Target, an HPt (histidine-containing phosphotransfer) domain-containing protein from Gammaproteobacteria: MVVHLDALQLKELKEVLEDEFRVLVETYLQDAVLRLGLMRKAYSEGDNDAGRQAAHSLKGASANLGANQLSALCEKVEHNAKAGNLSGCEELIGQVEAEFGHVKRELTQMIA

Starting antibody Fv, with heavy (H:) and light (L:) chains each numbered sequentially: VH: EVQLQQSGPELVKPGASVKMSCKASGYTFTDFTMHWVKQKPGQGLEWIGYIVPESGETKYNEKFKGKATLTSDKSSSTAYMELSSLTSEDSAVYYCARLSVFRYWGQGTLVTVSA VL: DIVMTQSPATLSVTPGDRVSLSCRASQSVFSNLHWYRQKSHESPRLLIKYAKFRNSGIPSRFSGSGSGSDFTLSINSVEPEDVGVYYCQNTLYNTITFGSGTKLEIK

Folding the sequences together gives this model.
């Protein structure tokens, strides 16, 4: 059983940010798409440091929004890249992309 | 309007315990976490911990484990903090604040520990 | 644990000056950085949330910038009412740490 978004954390963010909550979510979604693209590119080029940086950034941004499963998957990519093993991460990166799809869908519904 | 009304000042002896309250109004008490913050006179802010009123779940700063106990009462919309085995180092103003980004603060409860 | 380092410890200024207060985190906190002002004998007041968003009712002379580990609170024209101690706060992973504060004085 997988929870894609922490409802309590998101309720807090929405209450604290008020009108700016939409801006935070929109910025995150745009940035996440960029970071996923960088992660996939780093994988195809064997660039462990670029993959590590993209994974680290998406990990933190996802944690901010209560996307804890996505953050945990990004942490695994980051750890593999740190070890020079980004080339072994094709399935894991696919899991990151799939989880982002769920997160995107739910966040988009919250700001509709 | 959100309001957090804290209990009055306490003058207590070393070794005793004190329990202070934070009564919430203007929102659904069980929707948001309640945090507690310590401020010694002329000094900075220290986070003590939080309680989730809906579940009773707590999290503490390691420094305050064994010192502070956080509870709440849903029926009265009131959060409580108990400080045990008081010493002069516990003399401070204690604030409650709603959520982790503290938009709303109580007025503070002054605790003075004096022999 | 994430240590928040504020500088300077004390800042003495003339009304109308533009000032900048620094807050540095020992590791990235992303945008989970918030600023408060505390006047003597009052509860702290939230100024800036999530690095750059002014809280409701905060004058436009206050602005925040930065991300990751280096953050700045700017006051573009200091007023006498801005006297107080300014704290930055990290909230990453629901574990809260504060900086030691910057005292702002009018001289």
């Amino acid at each position: 059983m997988v929870v894609h978004l922490d409802a309590l954390q998101l309720k807090e963010l929405k209450e604290v940010l008020e009108d700016e909550f939409r801006v935070l979510v929109e910025t995150y979604l745009q940035d996440a798409v960029l970071r996923l693209g960088l992660m996939r590119k780093a994988y195809s080029e064997g660039d462990n440091d670029a993959g590590r940086q993209a994974a680290h950034s998406l990990k933190g941004a996802s944690a901010n929004l209560g996307a804890n499963q996505l953050s945990a998957l990004c942490e695994k990519v980051e750890h593999n890249a740190k070890a020079g093993n980004l080339s072994g991460c094709e399935e894991l990166i696919g899991q990151v992309e799939a989880e982002f799809g769920h997160v995107k869908r739910e966040l988009t519904q919250m700001i509709a | 309007e959100v309001q957090l009304q804290q209990s009055g000042p306490e003058l207590v002896k070393p070794g005793a315990s004190v329990k202070m309250s934070c009564k919430a109004s203007g929102y659904t008490f069980t929707d948001f976490t309640m945090h507690w913050v310590k401020q010694k006179p002329g000094q900075g802010l220290e986070w003590i911990g939080y309680i989730v009123p809906e579940s009773g779940e707590t999290k503490y700063n390691e420094k305050f484990k064994g010192k502070a106990t956080l509870t709440s009462d849903k029926s009265s919309s009131t959060a409580y903090m108990e400080l045990s085995s008081l010493t002069s180092e516990d003399s401070a103003v204690y604030y409650c604040a709603r959520l982790s980004v503290f938009r709303y603060w109580g007025q503070g409860t002054l605790v003075t520990v004096s022999a | 644990d994430i240590v928040m380092t504020q500088s300077p410890a004390t800042l003495s200024v003339t009304p109308g000056d533009r000032v900048s207060l620094s807050c540095r985190a020992s590791q990235s906190v992303f945008s989970n950085l918030h600023w408060y002002r505390q006047k003597s004998h009052e509860s702290p007041r939230l100024l800036i949330k999530y690095a750059k968003f002014r809280n409701s009712g905060i004058p436009s002379r206050f602005s925040g910038s930065g991300s990751g580990s280096d953050f700045t609170l700017s006051i573009n024209s200091v007023e006498p009412e801005d006297v107080g101690v300014y704290y930055c706060q990290n909230t990453l992973y629901n574990t809260i740490t504060f900086g030691s504060g910057t005292k702002l004085e009018i001289k």

All structures and binding outcomes here are computed predictions, not measurements.

## Round 1

Is H:F32Y/L:Y50T predicted to outperform the starting design?

Result: No, it underperforms by far. Originally, H:Phe32 rests against the target's Lys11 and Glu15, and L:Tyr50 covers its Leu13, Val16 and Leu17. The variant has no reliable pose, but threonine may be too short for that hydrophobic patch.

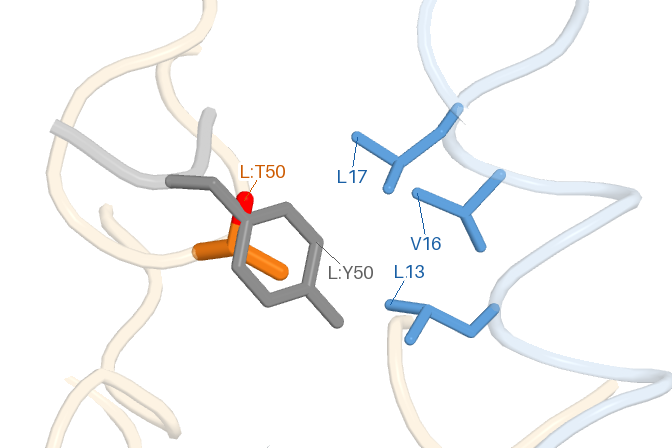
L:Y50T beside target Leu13, Val16 and Leu17, with the old side chain gray, the new orange and the target blue. Throughout, dashed lines are the polar contacts of just the one model drawn; some don't hold up in repeat predictions, and the text doesn't count them.

## Round 2

Is H:D31Q/H:F32R/L:K49H neutral for predicted binding?

Result: No, it is highly detrimental. The mutations remove the charge that pairs H:Asp31 with target Lys11, put a positive charge near that lysine, and replace framework L:Lys49, which hydrogen-bonds to the target's Val16 backbone. Any could matter, and the new pose is uncertain.

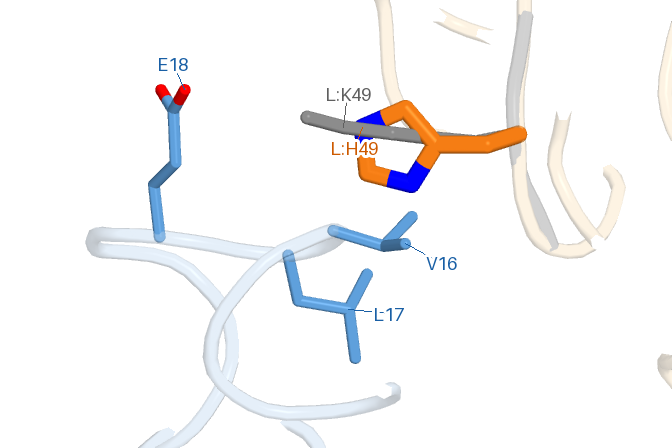
L:K49H, laid onto the earlier pose, near target Val16, Leu17 and Glu18.

## Round 3

What does H:F32L/L:S31A do to the modelled interaction?

Result: Nothing notable, so the starting design remains the current lead. H:Leu32 keeps contact with target Lys11 but loses Glu15, while L:Ala31 grazes target Asn64 as serine did. A ring at H:32 appears dispensable here.

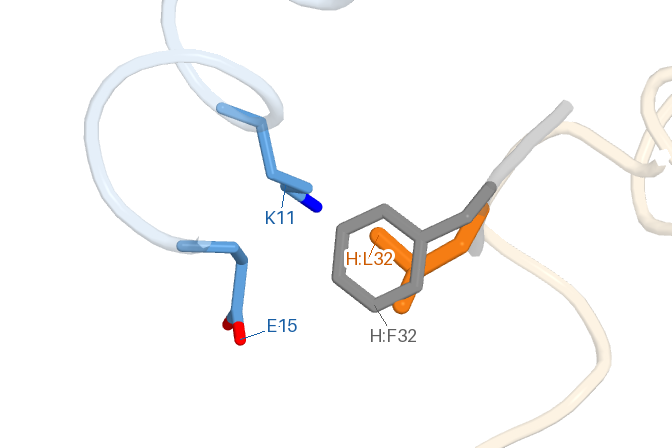
H:F32L with target Lys11 and Glu15.

## Round 4

Is H:L99Y/L:Y50F expected to beat the current lead?

Result: No, it underperforms. H:Leu99, in CDR-H3, lies against target Glu12 and Glu15, where tyrosine may be too bulky. L:Phe50 keeps its ring but lacks the hydroxyl. Without a dependable pose, the cause stays open.

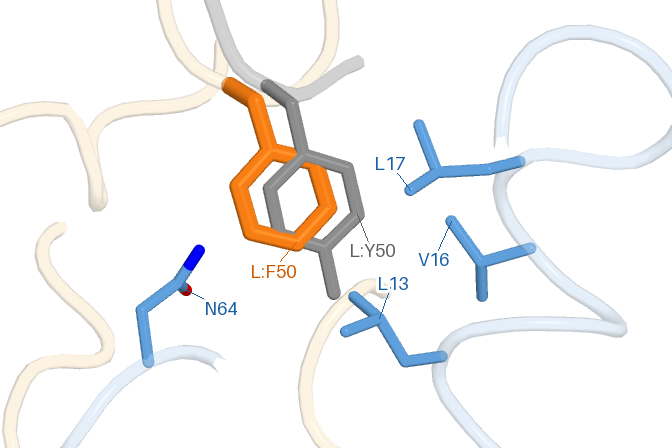
L:Y50F with target Leu13, Val16, Leu17 and Asn64.

## Round 5

Does H:S100L/L:F30D leave predicted binding unchanged?

Result: No, it is beneficial, and the variant becomes the current lead. In CDR-L1, L:Phe30 leaned on target Gly60, whereas L:Asp30 hydrogen-bonds to the Ala61 backbone. H:Leu100 gives up serine's hydrogen bonds to target Glu12, but H:Thr33 takes them over and H:Phe32 also reaches Glu12. The gain may come from either site.

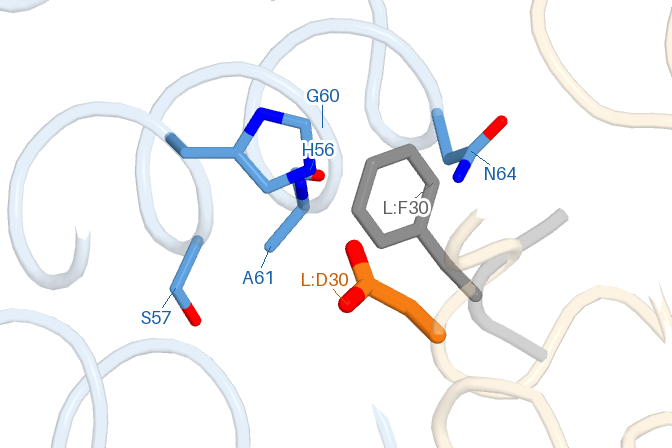
L:F30D with target His56, Ser57, Gly60, Ala61 and Asn64.

## Round 6

How does H:T33N/H:L100F affect the predicted interaction?

Result: It loosens it greatly. H:Thr33 held target Glu12 through backbone and side-chain hydrogen bonds, while H:Leu100 only brushed it. Asparagine may miss that geometry, or phenylalanine may crowd the site, but the pose is too uncertain to tell.

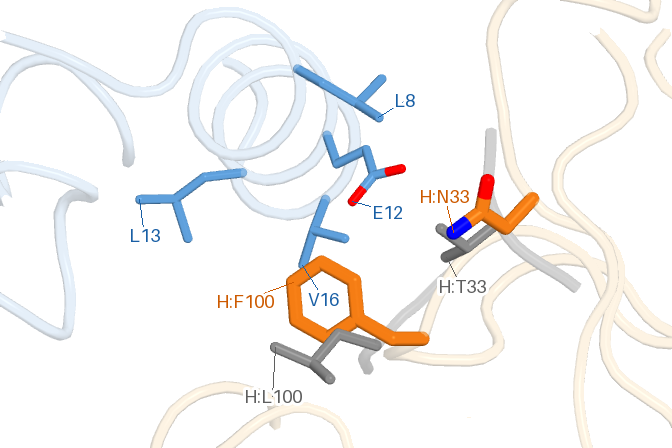
H:T33N/H:L100F with target Leu8, Glu12, Leu13 and Val16.

## Round 7

Does H:L99A/H:L100K/L:D30F outperform the current lead in the prediction?

Result: No, it is on par, and the lead stays. H:Ala99 keeps target Glu12 but loses Glu15 and Val16, both of which H:Arg103 picks up. H:Lys100 forms no salt bridge, and L:Phe30 trades the Ala61 hydrogen bond for contact with target His56 and Gly60. Gains and losses may cancel.

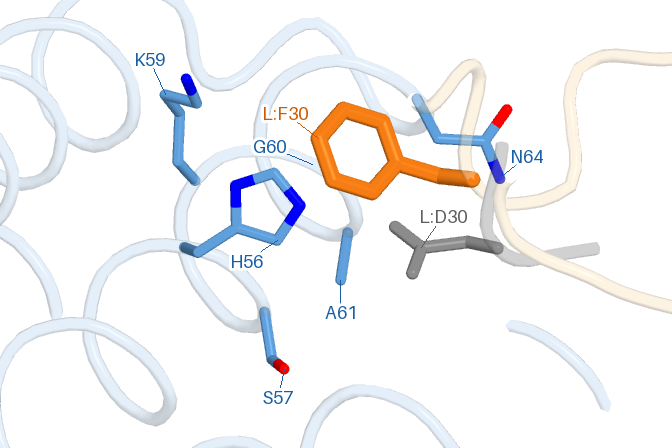
L:D30F with target His56, Ser57, Lys59, Gly60, Ala61 and Asn64.

## Round 8

Is L:Y50I/L:L92Y a neutral change for modelled binding?

Result: No, it is very detrimental. In CDR-L2, L:Ile50 retains target Leu17 but loses Leu13, and L:Phe53 slips off Val23. L:Tyr92 skims target Gly60 and Asn64 just as leucine did, so thinner coverage of the hydrophobic patch is the likelier cause.

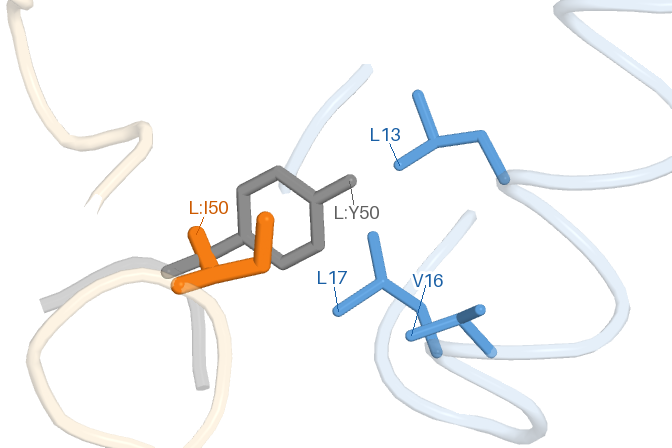
L:Y50I with target Leu13, Val16 and Leu17.

## Round 9

What is H:R103K/L:S31T/L:N94K predicted to do to the interaction?

Result: It tightens it, and this variant takes the lead. L:Asn94, in CDR-L3, hardly reached target Gln9, but the longer, positive L:Lys94 lies along it and forms a salt bridge with Asp6. H:Lys103 preserves the bridge to target Glu18, and L:Thr31 stays peripheral. The new charge pair plausibly helps, although L:Asn32 loses its hydrogen bond to target Asn64.

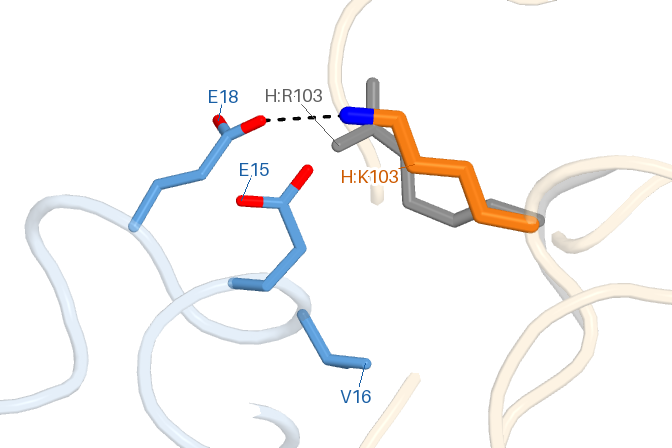
H:R103K with target Glu15, Val16 and Glu18.

## Round 10

Is H:R98F/L:F53N predicted to bind better than the current lead?

Result: No, it falls far behind. H:Phe98 cannot replace arginine's salt bridge to target Glu15 and makes no lasting contact. Small, polar L:Asn53 keeps target Glu20 but loses Leu17 and Val23. Both losses could contribute.

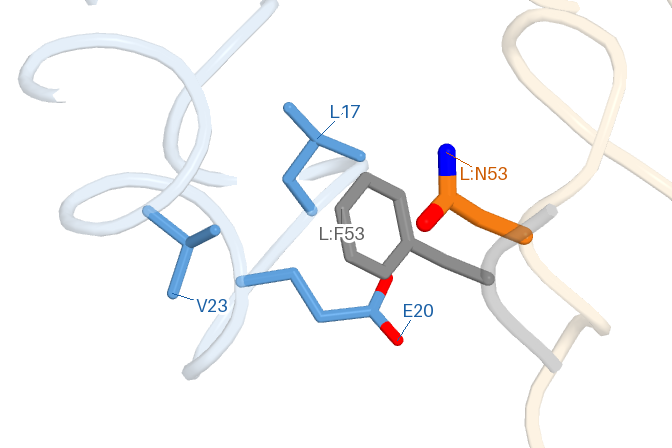
L:F53N with target Leu17, Glu20 and Val23.

## Round 11

Is H:F32W/L:F53I neutral for expected binding?

Result: No, it is detrimental. H:Trp32 meets the same target residues as phenylalanine: Lys11, Glu12 and Glu15. L:Ile53, though hydrophobic, loses target Leu17 and Val23 as asparagine did, suggesting that the ring's reach matters.

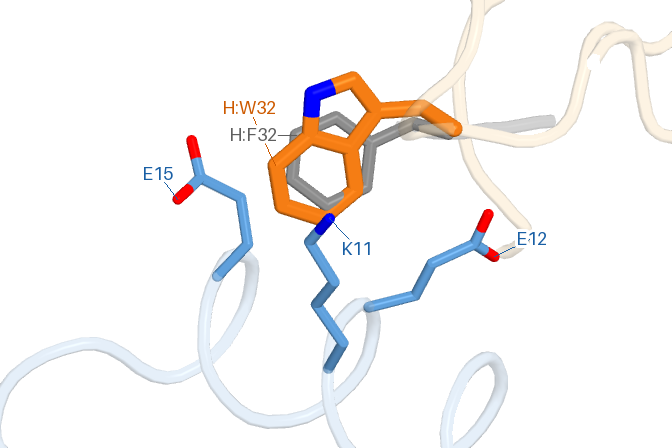
H:F32W with target Lys11, Glu12 and Glu15.

## Round 12

What does H:L99G/H:L100S/L:K94G do to the computed interaction?

Result: It loosens it sharply. H:Gly99 leaves target Glu15 and Val16 and scarcely meets Glu12, while L:Gly94 gives up Asp6 and Gln9. H:Ser100 gains a backbone hydrogen bond to target Glu12, apparently too little to compensate. The glycines may also make both loops more flexible.

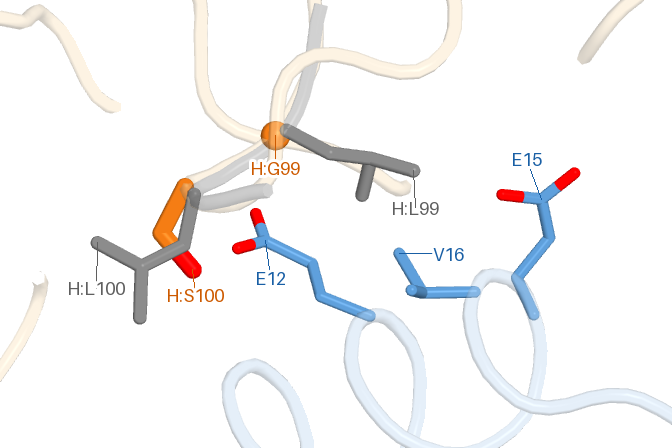
H:L99G/H:L100S with target Glu12, Glu15 and Val16.

## Round 13

Is L:K49F/L:Y93W expected to outperform the current lead?

Result: No, it does much worse. L:Phe49 still touches target Val16 and Leu17 but cannot donate lysine's hydrogen bond to the Val16 backbone. Nearby, L:Tyr50 loses target Leu17 and L:Phe53 loses Val23. L:Trp93 keeps tyrosine's contact with target Ala63, so suspicion falls mainly on L:49.

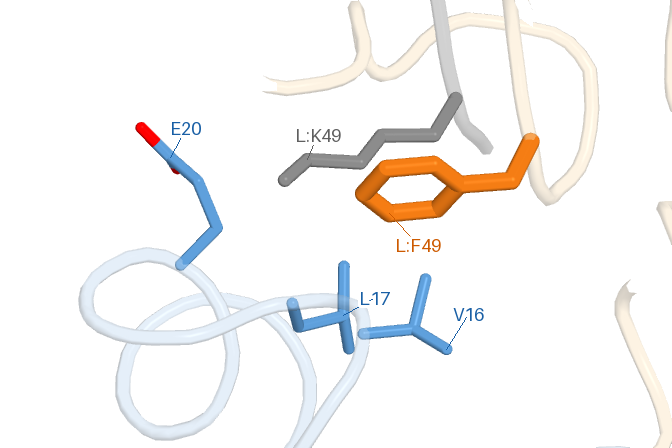
L:K49F with target Val16, Leu17 and Glu20.

## Round 14

Is predicted binding indifferent to L:T31D/L:K94N?

Result: No, the change is detrimental. Returning to L:Asn94 removes the salt bridge to target Asp6, which supports the proposed role of lysine. However, L:Asp31 also brings a charge near target Leu24, and L:Phe53 loses Val23, so the effects cannot be separated.

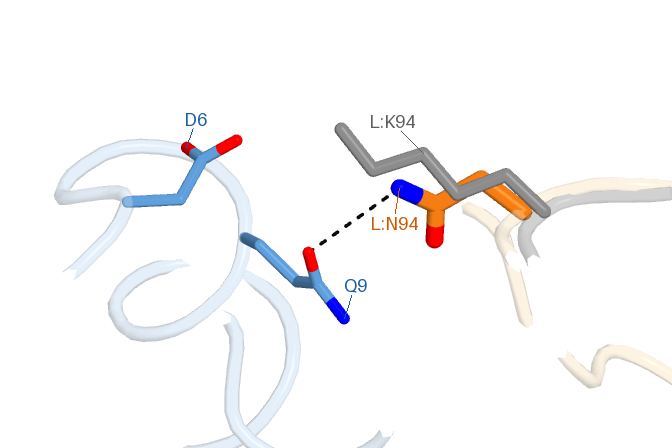
L:K94N with target Asp6 and Gln9.

## Round 15

How does H:L99A/L:N32A change the modelled interaction?

Result: It tightens it greatly, giving a new lead. Both side chains shrink and touch less: H:Ala99 retains only target Glu12, and L:Ala32 just grazes Asn64. Yet H:Thr33 gains target Leu8, H:Lys103 gains Val16, and the H:Leu100 backbone hydrogen-bonds to Glu12. Less bulk may let the neighbors settle closer. H:L99A brought no net gain in round 7's combination, so it cannot take sole credit.

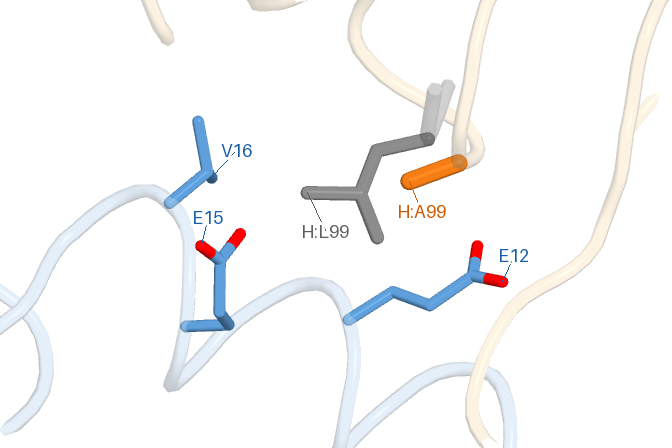
H:L99A with target Glu12, Glu15 and Val16.

## Round 16

Does H:R98I/H:Y104W improve on the current lead's predicted binding?

Result: No, it underperforms. H:Ile98 loses the salt bridge to target Glu15, and H:Trp104 loses tyrosine's faint contact with it. H:Thr33 also withdraws from target Leu8. As in round 10, a nonpolar H:98 seems a poor match for the glutamate.

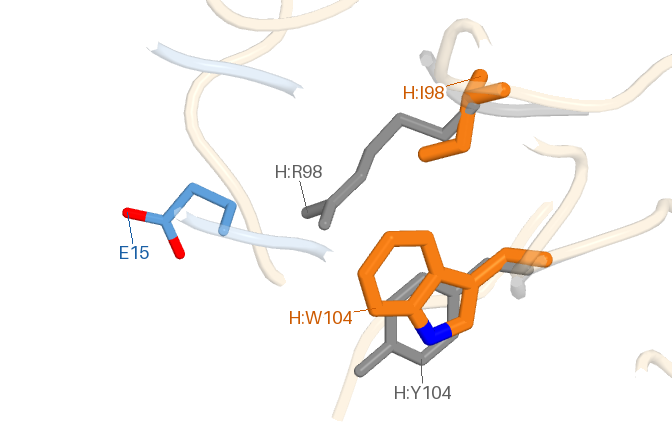
H:R98I/H:Y104W with target Glu15.

## The final design

The round 15 variant is the best overall, with a confidently modelled interface and far better predicted binding than the start. It carries H:L99A/H:S100L/H:R103K/L:F30D/L:S31T/L:N32A/L:N94K.

Final sequence: VH: EVQLQQSGPELVKPGASVKMSCKASGYTFTDFTMHWVKQKPGQGLEWIGYIVPESGETKYNEKFKGKATLTSDKSSSTAYMELSSLTSEDSAVYYCARALVFKYWGQGTLVTVSA VL: DIVMTQSPATLSVTPGDRVSLSCRASQSVDTALHWYRQKSHESPRLLIKYAKFRNSGIPSRFSGSGSGSDFTLSINSVEPEDVGVYYCQNTLYKTITFGSGTKLEIK

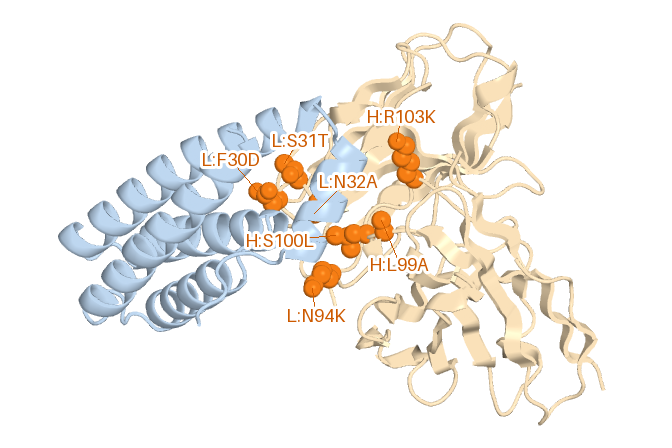
The final complex, with the target pale blue, the binder pale orange and the side chains that differ from the start as orange spheres.

## What this target wants

The predictions favor complementary charges: H:Asp31 for target Lys11, H:Arg98 for Glu15, H:Lys103 or arginine for Glu18, and L:Lys94 for Asp6. They also favor H:Thr33 hydrogen-bonding to target Glu12, with H:Phe32 alongside.

The target's hydrophobic patch of Leu13, Val16, Leu17 and Val23 is best served by the rings of L:Tyr50 and L:Phe53, with L:Lys49 bonding to the Val16 backbone. Around target Gly60 to Asn64, the best model uses L:Asp30 and L:Thr31 as hydrogen-bonding partners, and L:Leu92 and L:Tyr93 for nonpolar contact. Alanines at H:99 and L:32 are favored as a pair.

Changes to avoid, on these predictions, include replacing the rings at L:50 or L:53, removing the positive charge at H:98, L:49 or L:94, and putting glycine or tyrosine at H:99. Each was tried only alongside other mutations, so its individual cost remains an inference.